# Supplementary Note: Stepwise substitutions in a nanobody against a cofactor biosynthesis domain

The nanobody covered a surface where strands, a helix and connecting loops of the target meet. The target was a dinitrogenase iron-molybdenum cofactor biosynthesis domain-containing protein. All structures and binding outcomes described here were computed from models, and none has been tested by experiment.

Target sequence: MKVCIPIEGTMVSQHFGHTPEFLIVTIEDGKAVSRKVEKSPGHEPGLLPKLMASWGVTHVITGGLGRRALDMFEERNIRVISGVSGTADEALESFLGGKLVAGENMCDH

Starting nanobody sequence: QVQLQESGGGLVQAGGSLRLSCAVSGSIGYIVEMGWYRQAPGKQREFVASIFGGGSITYRDSVKGRFTISRDNAKNTVYLQMNSLKPEDTAVYYCNAHLGLAGGPFGVNEYWGQGTQVTVSS

Backbone model:
């Protein structure tokens, strides 16, 4: 399992496609074995879902994302949980604990 | 120890319905995610639907409106109701889960079932 969380500082970003950074956490044998912050390469259409797939991302936890990005993630078997707020660490901990609750997609215009 | 057991597959005519079940056995503490993948001969395994521990549900676009995933928390069982079946839905359906173990060290592991055949005739 590899989890991607778009972040602004320590907080889950509400705008996946415009986030400055991504928190990437690799889970092996039930443990977080790697934690890395990657800078966003830009905002080109379709760029980010392809990049996430190339990194082996299996799950995305975000405050919001556009419908096109959502469709591209689904086509690549990447599961998305949207409508999440608070710190990235809180979101990750809640997700791995089976307790993460999603609200509305905050990027829905 | 932890095992996923699928049931409910079979042969059905196009337009028909089937209900798949996936039961978890063994010492589990909680569910992070349970869901379904499928694989047709000569094709890559593809995501179908999943339900998360917090209740969120995701579907592959091509099954939205036809398939419904649900969960019985008391039985640690996930169901896939498949309606309006098409020949293109013919595949082996695999249960997949990310589970945390009861009473043990912290951690979330991935598990796969053995698969159940769904065949939709025209």
């Amino acid at each position: 399992m590899k989890v991607c969380i778009p972040i602004e500082g320590t907080m889950v970003s509400q705008h996946f496609g415009h986030t400055p950074e991504f928190l990437i956490v690799t889970i092996e044998d039930g443990k977080a074995v790697s934690r890395k912050v990657e800078k966003s390469p830009g905002h080109e259409p379709g760029l980010l879902p392809k990049l996430m797939a190339s990194w082996g991302v299996t799950h995305v936890i975000t405050g919001g994302l556009g419908r096109r990005a959502l469709d591209m993630f689904e086509e690549r078997n990447i599961r998305v949980i949207s409508g999440v707020s608070g710190t990235a660490d809180e979101a990750l901990e809640s997700f791995l604990g089976g307790k993460l609750v999603a609200g509305e997609n905050m990027c829905d215009h | 120890q932890v095992q996923l057991q699928e049931s409910g597959g079979g042969l059905v005519q196009a337009g028909g319905s089937l209900r798949l079940s996936c039961a978890v056995s063994g010492s589990i503490g909680y569910i992070v995610e349970m869901g379904w993948y499928r694989q047709a001969p000569g094709k890559q395994r593809e995501f179908v639907a999943s339900i998360f521990g917090g209740g969120s549900i995701t579907y592959r676009d091509s099954v939205k409106g036809r398939f419904t995933i649900s969960r019985d928390n008391a039985k640690n069982t996930v169901y896939l109701q498949m309606n309006s079946l098409k020949p293109e839905d013919t595949a082996v359906y695999y249960c997949n889960a990310h589970l945390g173990l009861a009473g043990g060290p912290f951690g979330v592991n991935e598990y796969w079932g053995q698969g159940t055949q769904v065949t939709v005739s025209s």

Numbering ran sequentially along each chain as shown, not by an antibody scheme. The covered surface had a greasy part, with the target's Met1, Ile81, Phe95 and Leu96, and a polar part, with its His59, Asn77 and Arg79. Acidic residues, among them the target's Glu93, lay on its helices.

In the starting design, the binder's Phe52 (CDR2) packed on the target's His59, Arg79, Ile81 and Phe95. Its Glu33 (CDR1) hydrogen-bonded to His59 and formed a salt bridge with Arg79. In the framework, Tyr37 and Phe47 also met the Asn77 and Arg79 region, while CDR3 reached the target's Met1 and Gly30. This design was the first reference. Each step was compared with the reference of the moment, which changed only when a variant ranked higher.

## 1. Step 1: positions 30, 54 and 107

The substitutions were isoleucine in place of Tyr30 (CDR1), valine in place of Gly54 (CDR2) and serine in place of Gly107 (CDR3). Tyr30 hydrogen-bonded to the backbone of the target's Leu96 and packed on its Gly97. Gly54 lay at the edge of the target's Gly98 and Leu100, and Gly107 near its Gly30.

The variant ranked far lower, and the reference was kept. The model gave no reliable placement, so no new contacts could be read. Isoleucine cannot replace the side-chain hydrogen bond of Tyr30, which may have contributed, but the three effects cannot be separated.

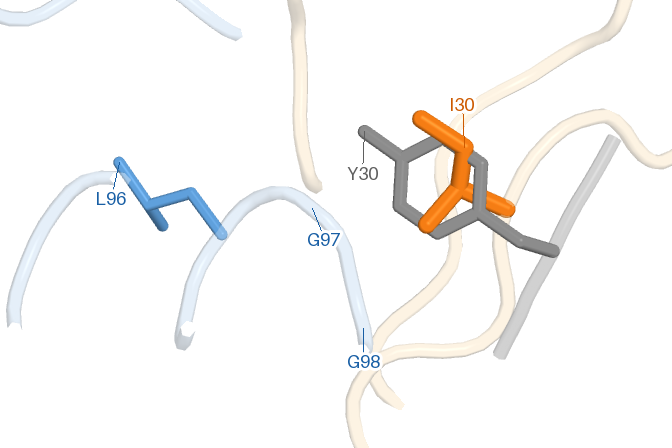
Isoleucine in place of Tyr30, with the old side chain in gray, the new one in orange and the target's Leu96, Gly97 and Gly98 in blue. Only one of the repeated predictions is pictured each time, with dashes for its possible hydrogen bonds; the text follows the consensus of the predictions, so the two can differ.

## 2. Step 2: positions 52 and 107

Asparagine replaced Phe52, the CDR2 residue packed on the target's His59, Arg79, Ile81 and Phe95. Methionine replaced Gly107, which touched the target's Gly30 only lightly.

Predicted binding was far weaker, and the reference stood. The modeled complex was again too uncertain to interpret. A small polar side chain probably could not fill the place of an aromatic ring on this largely greasy patch, though the methionine may have shared in the loss.

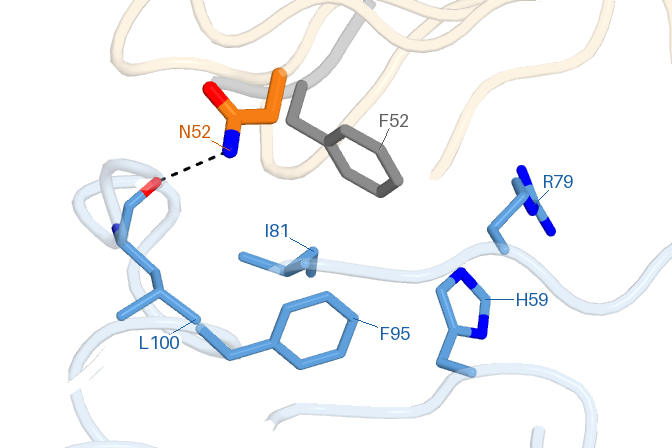
Asparagine in place of Phe52, with the target's His59, Arg79, Ile81, Phe95 and Leu100.

## 3. Step 3: positions 30 and 106

Asparagine replaced Tyr30, which still held the backbone of the target's Leu96 and packed on its Gly97. Tyrosine replaced Phe106 (CDR3), a residue with only slight contact with the target's Gly30.

This pair ranked higher, and both substitutions were carried forward in a new reference. Asn30 kept its packing on the target's Gly97, although the hydrogen bond to Leu96 was absent from this model. Tyr106 now packed on the target's Ala32, Leu92 and Leu96. That added aromatic contact may explain the gain, but the pair was not tested apart.

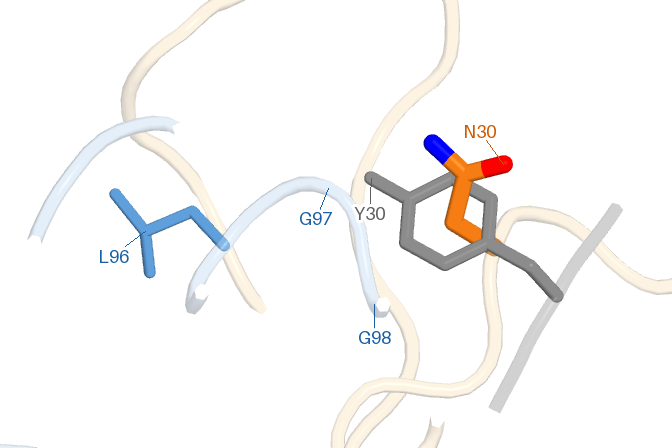
Asparagine in place of Tyr30, with the target's Leu96, Gly97 and Gly98.

## 4. Step 4: positions 33 and 50

Serine replaced Glu33, which hydrogen-bonded to the target's His59 and paired with the positive charge of its Arg79. Asparagine replaced Ser50 (CDR2), which had marginal contact with the same arginine.

The double variant was predicted to be strongly deleterious and was not adopted. No dependable arrangement emerged from the model. The likeliest reason is that uncharged serine cannot form a salt bridge with the target's Arg79, with an unknown share owed to position 50.

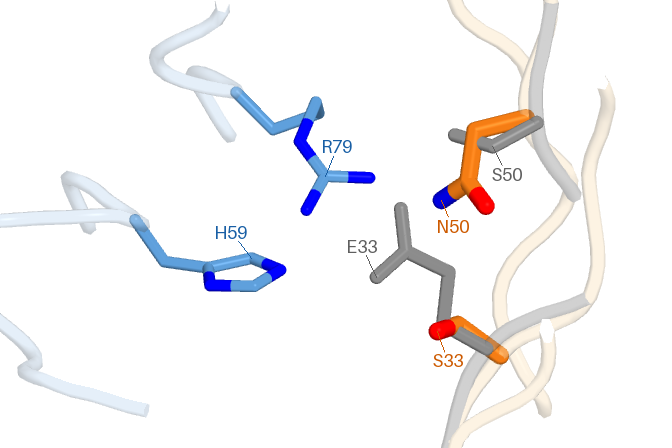
Serine in place of Glu33 and asparagine in place of Ser50, laid onto the earlier design's pose, with the target's His59 and Arg79.

## 5. Step 5: positions 31 and 56

Arginine replaced Ile31 (CDR1), which lightly touched the target's Gly98. Threonine replaced Ser56 (CDR2), which sat at the margin of its Leu100 and Ala102.

Predicted affinity was far lower, so the reference was unchanged. Here the binder settled in a different pose. Arg31 formed salt bridges with the target's Glu90 and Glu93, and Thr56 hydrogen-bonded to Glu93 through both its backbone and its side chain. Charge attraction may have favored this other arrangement; evidently, the new polar contacts did not make up for the change.

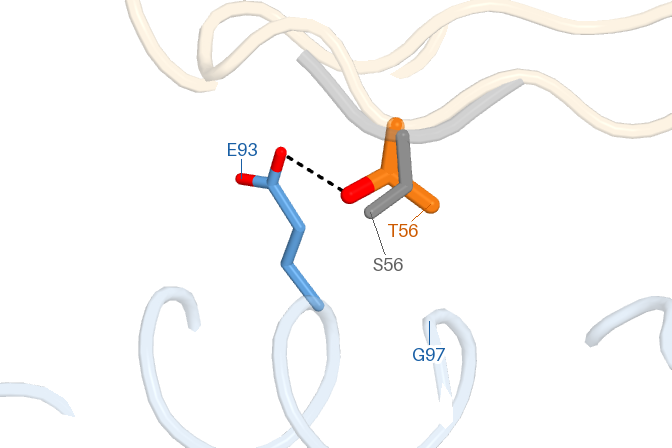
Threonine in place of Ser56, with the old binder laid onto the new pose and the target's Glu93 and Gly97 shown.

## 6. Step 6: positions 98 and 104

Phenylalanine replaced His98 (CDR3), which packed on the target's Met1. Valine replaced Gly104, a CDR3 residue with no steady contact.

The variant ranked higher and became the reference, with both substitutions retained. Phe98 packed on the target's Met1 and also on its His59, while Val104 only grazed Gly30. Elsewhere, Tyr106 gained packing on the target's Glu93, and the salt bridge from Glu33 to Arg79 disappeared from the model. A greasy aromatic ring suits Met1, which probably helped, although the part played by Val104 is unresolved.

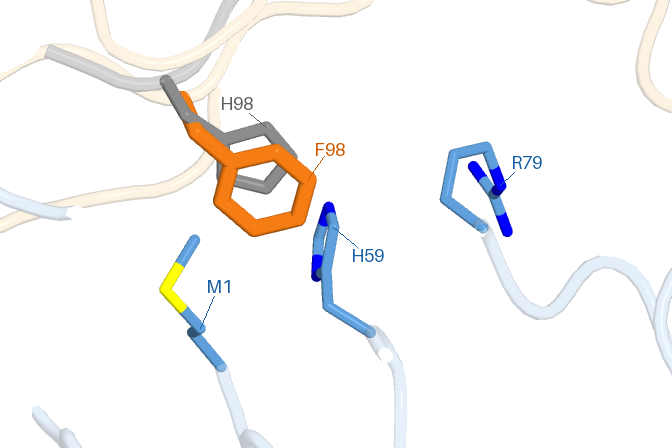
Phenylalanine in place of His98, with the target's Met1, His59 and Arg79.

## 7. Step 7: positions 53 and 106

Aspartate replaced Gly53 (CDR2), which was in slight contact with the target's Gly98. Alanine replaced Tyr106, which now hydrogen-bonded to the target's Glu93 and packed on both Glu93 and Leu96.

Predicted binding was far weaker, and neither substitution was kept. The model could not place the variant reliably. Alanine has neither the ring nor the hydroxyl group of tyrosine, so the loss of both kinds of contact is a plausible cause; the new charge at position 53 may also have mattered.

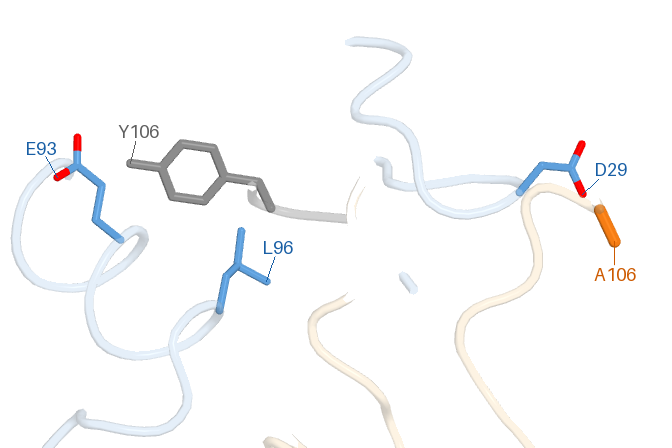
Alanine in place of Tyr106, laid onto the earlier design's pose, with the target's Asp29, Glu93 and Leu96.

## 8. Step 8: positions 107 and 108

Asparagine replaced Gly107, at the fringe of the target's Gly30. Phenylalanine replaced its CDR3 neighbor Val108, which packed on the target's Met1 in the reference.

The pair ranked far lower, leaving the reference in place. No trustworthy contacts were available for either new residue. Both side chains were larger than those they replaced, and crowding in this part of CDR3 is a possible explanation.

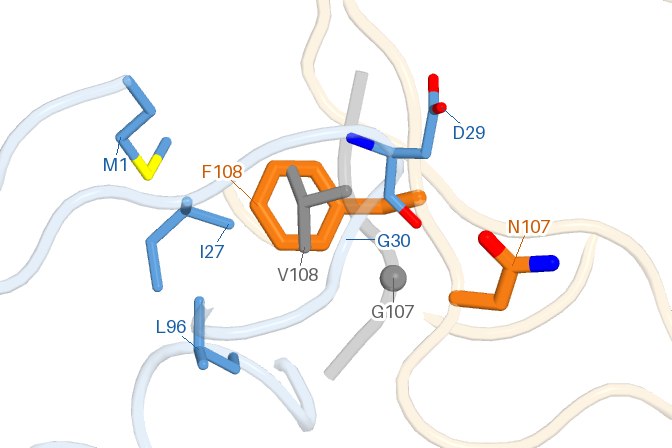
Phenylalanine in place of Val108 and asparagine in place of Gly107, with the target's Met1, Ile27, Asp29, Gly30 and Leu96.

## 9. Step 9: positions 30 and 32

Aspartate replaced Asn30, whose side chain hydrogen-bonded to the backbone of the target's Leu96 in the reference and which packed on Gly97. Tyrosine replaced Val32 (CDR1), which packed on the target's Phe95 and Leu96.

Both were predicted, as a pair, to be strongly deleterious, and the reference persisted. The pose was not resolved with confidence. Tyrosine is much bulkier than valine and may not have fitted against the target's Phe95 and Leu96, but the added negative charge at position 30 cannot be excluded as a cause.

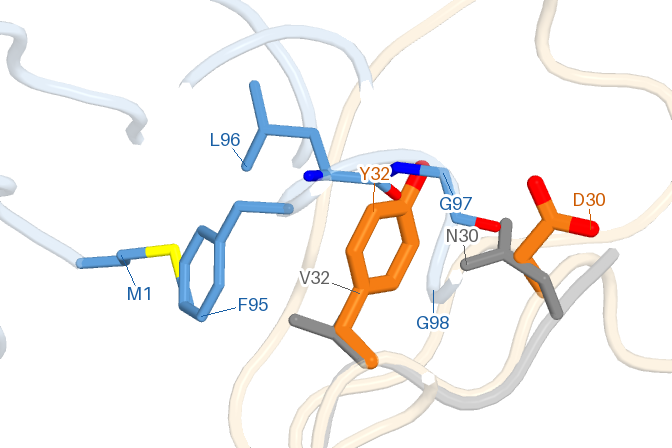
Tyrosine in place of Val32 and aspartate in place of Asn30, laid onto the earlier design's pose, with the target's Met1, Phe95, Leu96, Gly97 and Gly98.

## 10. Step 10: positions 53 and 106

Lysine replaced Gly53, near the target's Gly98. Phenylalanine replaced Tyr106, removing only the hydroxyl group from a residue that hydrogen-bonded to the target's Glu93 and packed on it and Leu96.

Predicted affinity fell far below that of the reference, which was retained. The new contacts could not be established. Phenylalanine cannot make the side-chain hydrogen bond to Glu93, a possible reason; yet the starting design carried phenylalanine here, so Lys53 may have been as important.

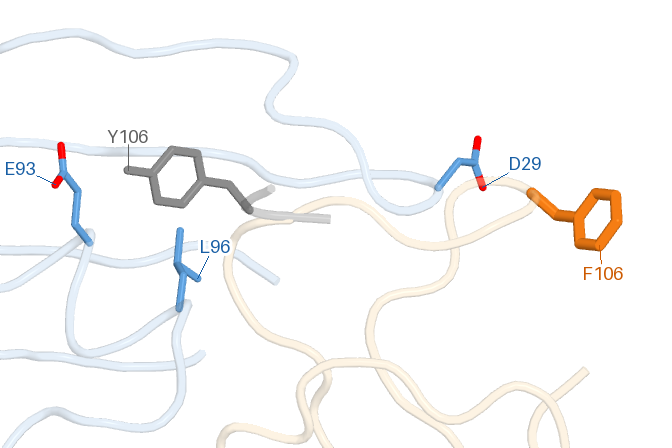
Phenylalanine in place of Tyr106, laid onto the earlier design's pose, with the target's Asp29, Glu93 and Leu96.

## 11. Step 11: positions 30, 32 and 53

Glutamine replaced Asn30, which bonded to the backbone of the target's Leu96 and packed on Gly97. Isoleucine replaced Val32, packed on the target's Phe95 and Leu96, and methionine replaced Gly53, beside Gly98.

The triple variant ranked far lower and was set aside. Its modeled placement was unreliable. All three new side chains were longer or larger, so a tight fit around CDR1 and CDR2 may have been disturbed, with no way to tell which substitution weighed most.

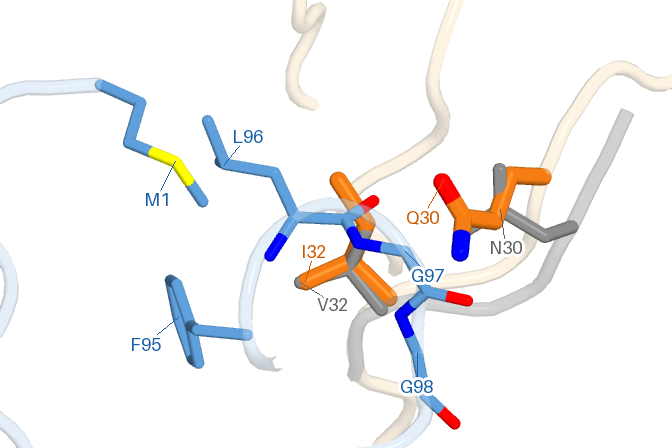
Isoleucine in place of Val32 and glutamine in place of Asn30, laid onto the earlier design's pose, with the target's Met1, Phe95, Leu96, Gly97 and Gly98.

## 12. Step 12: positions 58, 101 and 105

Isoleucine replaced Thr58 (CDR2), which brushed the target's Val80. In CDR3, valine replaced Leu101, close to the target's Gly30, and lysine replaced Pro105, which had no steady contact.

Predicted binding was stronger, and all three substitutions entered the new reference. Ile58 packed on the target's Arg79, Val101 stayed near Gly30, and Lys105 came close to Glu93. The salt bridge from Glu33 to Arg79 returned, and Phe47 gained packing on the target's Asn77. The larger greasy side chain at position 58 may have helped by covering Arg79, but the three contributions were not isolated.

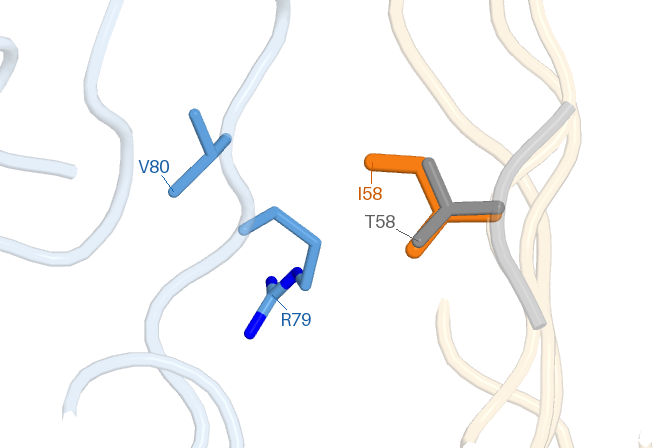
Isoleucine in place of Thr58, with the target's Arg79 and Val80.

## 13. Step 13: positions 31 and 56

Phenylalanine replaced Ile31, lightly placed against the target's Gly98. Isoleucine replaced Ser56, near its Ala102.

The pair ranked far lower, and the reference remained. No reliable pose was obtained. Both residues had grown, so poor accommodation of bulk is possible, but the contacts do not settle the matter.

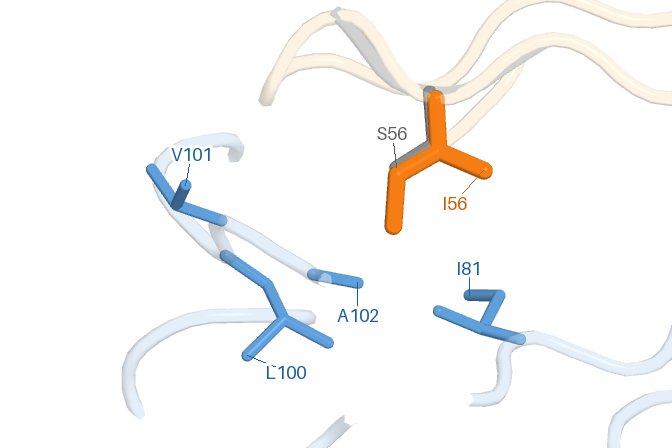
Isoleucine in place of Ser56, laid onto the earlier design's pose, with the target's Ile81, Leu100, Val101 and Ala102.

## 14. Step 14: positions 101 and 106

Methionine replaced Val101, near the target's Gly30. Aspartate replaced Tyr106, which packed on the target's Glu93 and Leu96.

This combination was predicted to be strongly deleterious and was not carried forward. The model left the interface undefined. Aspartate lacks an aromatic ring and shares the negative charge of the target's Glu93, a likely handicap, though Met101 was never assessed alone.

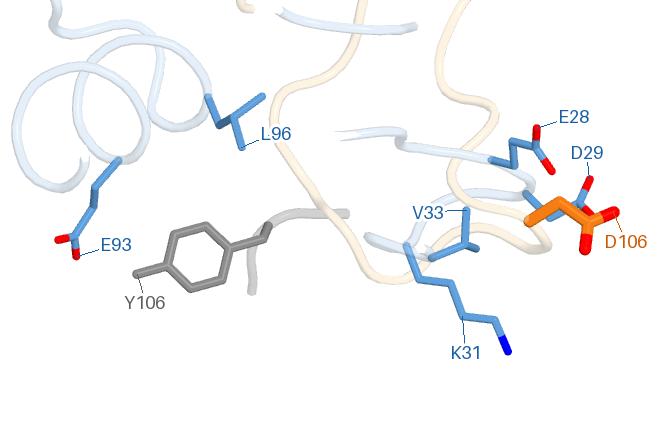
Aspartate in place of Tyr106, laid onto the earlier design's pose, with the target's Glu28, Asp29, Lys31, Val33, Glu93 and Leu96.

## 15. Step 15: positions 107 and 108

Leucine replaced Gly107, which skirted the target's Gly30 and Lys31. Tyrosine replaced Val108, packed on the target's Met1.

Predicted binding was far weaker, and the reference was unaltered. Neither new residue had a dependable position in the model. As both side chains were again larger, limited space in this stretch of CDR3 is a reasonable inference.

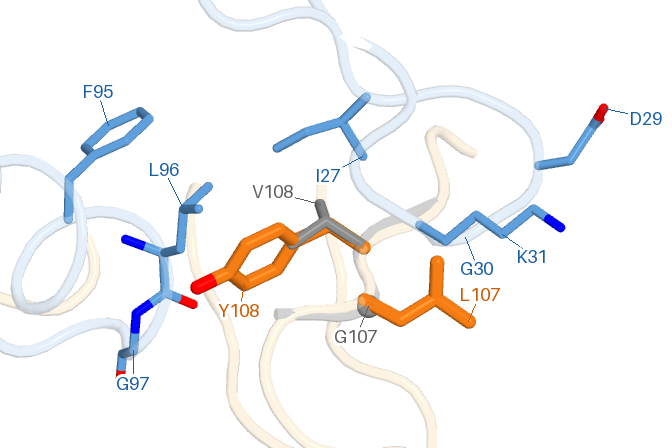
Tyrosine in place of Val108 and leucine in place of Gly107, laid onto the earlier design's pose, with the target's Ile27, Asp29, Gly30, Lys31, Phe95, Leu96 and Gly97.

## 16. Step 16: positions 28, 31 and 56

Valine replaced Ile28 (CDR1), which had no steady contact. Phenylalanine replaced Ile31, beside the target's Gly98, and isoleucine replaced Ser56, beside its Ala102.

The variant ranked far lower, and the reference was kept. The binder adopted a different pose, in which Val28 and Phe31 made no steady contact. Ile56 packed on the target's Glu93, Gly97 and Lys99 and hydrogen-bonded to Glu93 through its backbone. These contacts alone do not explain the size of the loss.

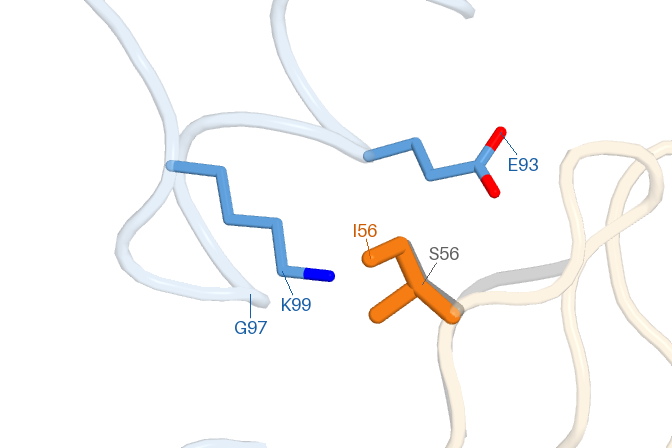
Isoleucine in place of Ser56, with the old binder laid onto the new pose and the target's Glu93, Gly97 and Lys99 shown.

## Final design

The reference formed at Step 12 was the overall best, and it ranked far higher than the starting design.

Final nanobody sequence: QVQLQESGGGLVQAGGSLRLSCAVSGSIGNIVEMGWYRQAPGKQREFVASIFGGGSIIYRDSVKGRFTISRDNAKNTVYLQMNSLKPEDTAVYYCNAFLGVAGVKYGVNEYWGQGTQVTVSS

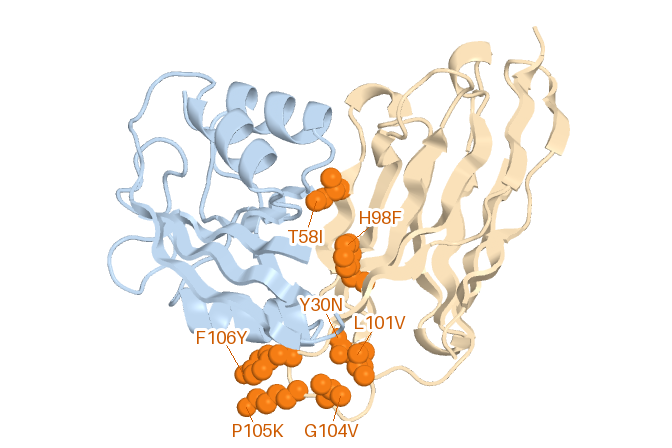
The whole final complex, with the target in pale blue, the binder in pale orange and the side chains that differ from the start as orange spheres.

## What this target wants from a binder

The predictions favored a greasy, aromatic core flanked by a few well-matched polar contacts. Phe52 filled the patch formed by the target's His59, Arg79, Ile81 and Phe95, and Phe98 covered its Met1 and His59. Ile58 added packing on Arg79. Asparagine at position 52 fared badly, although it was tested beside a change at position 107.

A negative charge at position 33 suited the target's Arg79. At position 30, a short polar asparagine bonded to the backbone of Leu96 in the final model, whereas variants with isoleucine, aspartate or glutamine there ranked far lower in combination with other changes. Tyrosine suited position 106, packing on Leu96 and Glu93; alanine, phenylalanine and aspartate all appeared in variants that did poorly.

The predictions advised against enlarging Gly107 or Val108, adding side chains at Gly53, or replacing Val32 with something larger. Changes at positions 31 and 56 were also unpromising, and twice accompanied a shifted pose. Since every step combined substitutions, these cautions apply to the combinations tested, not with certainty to any single residue.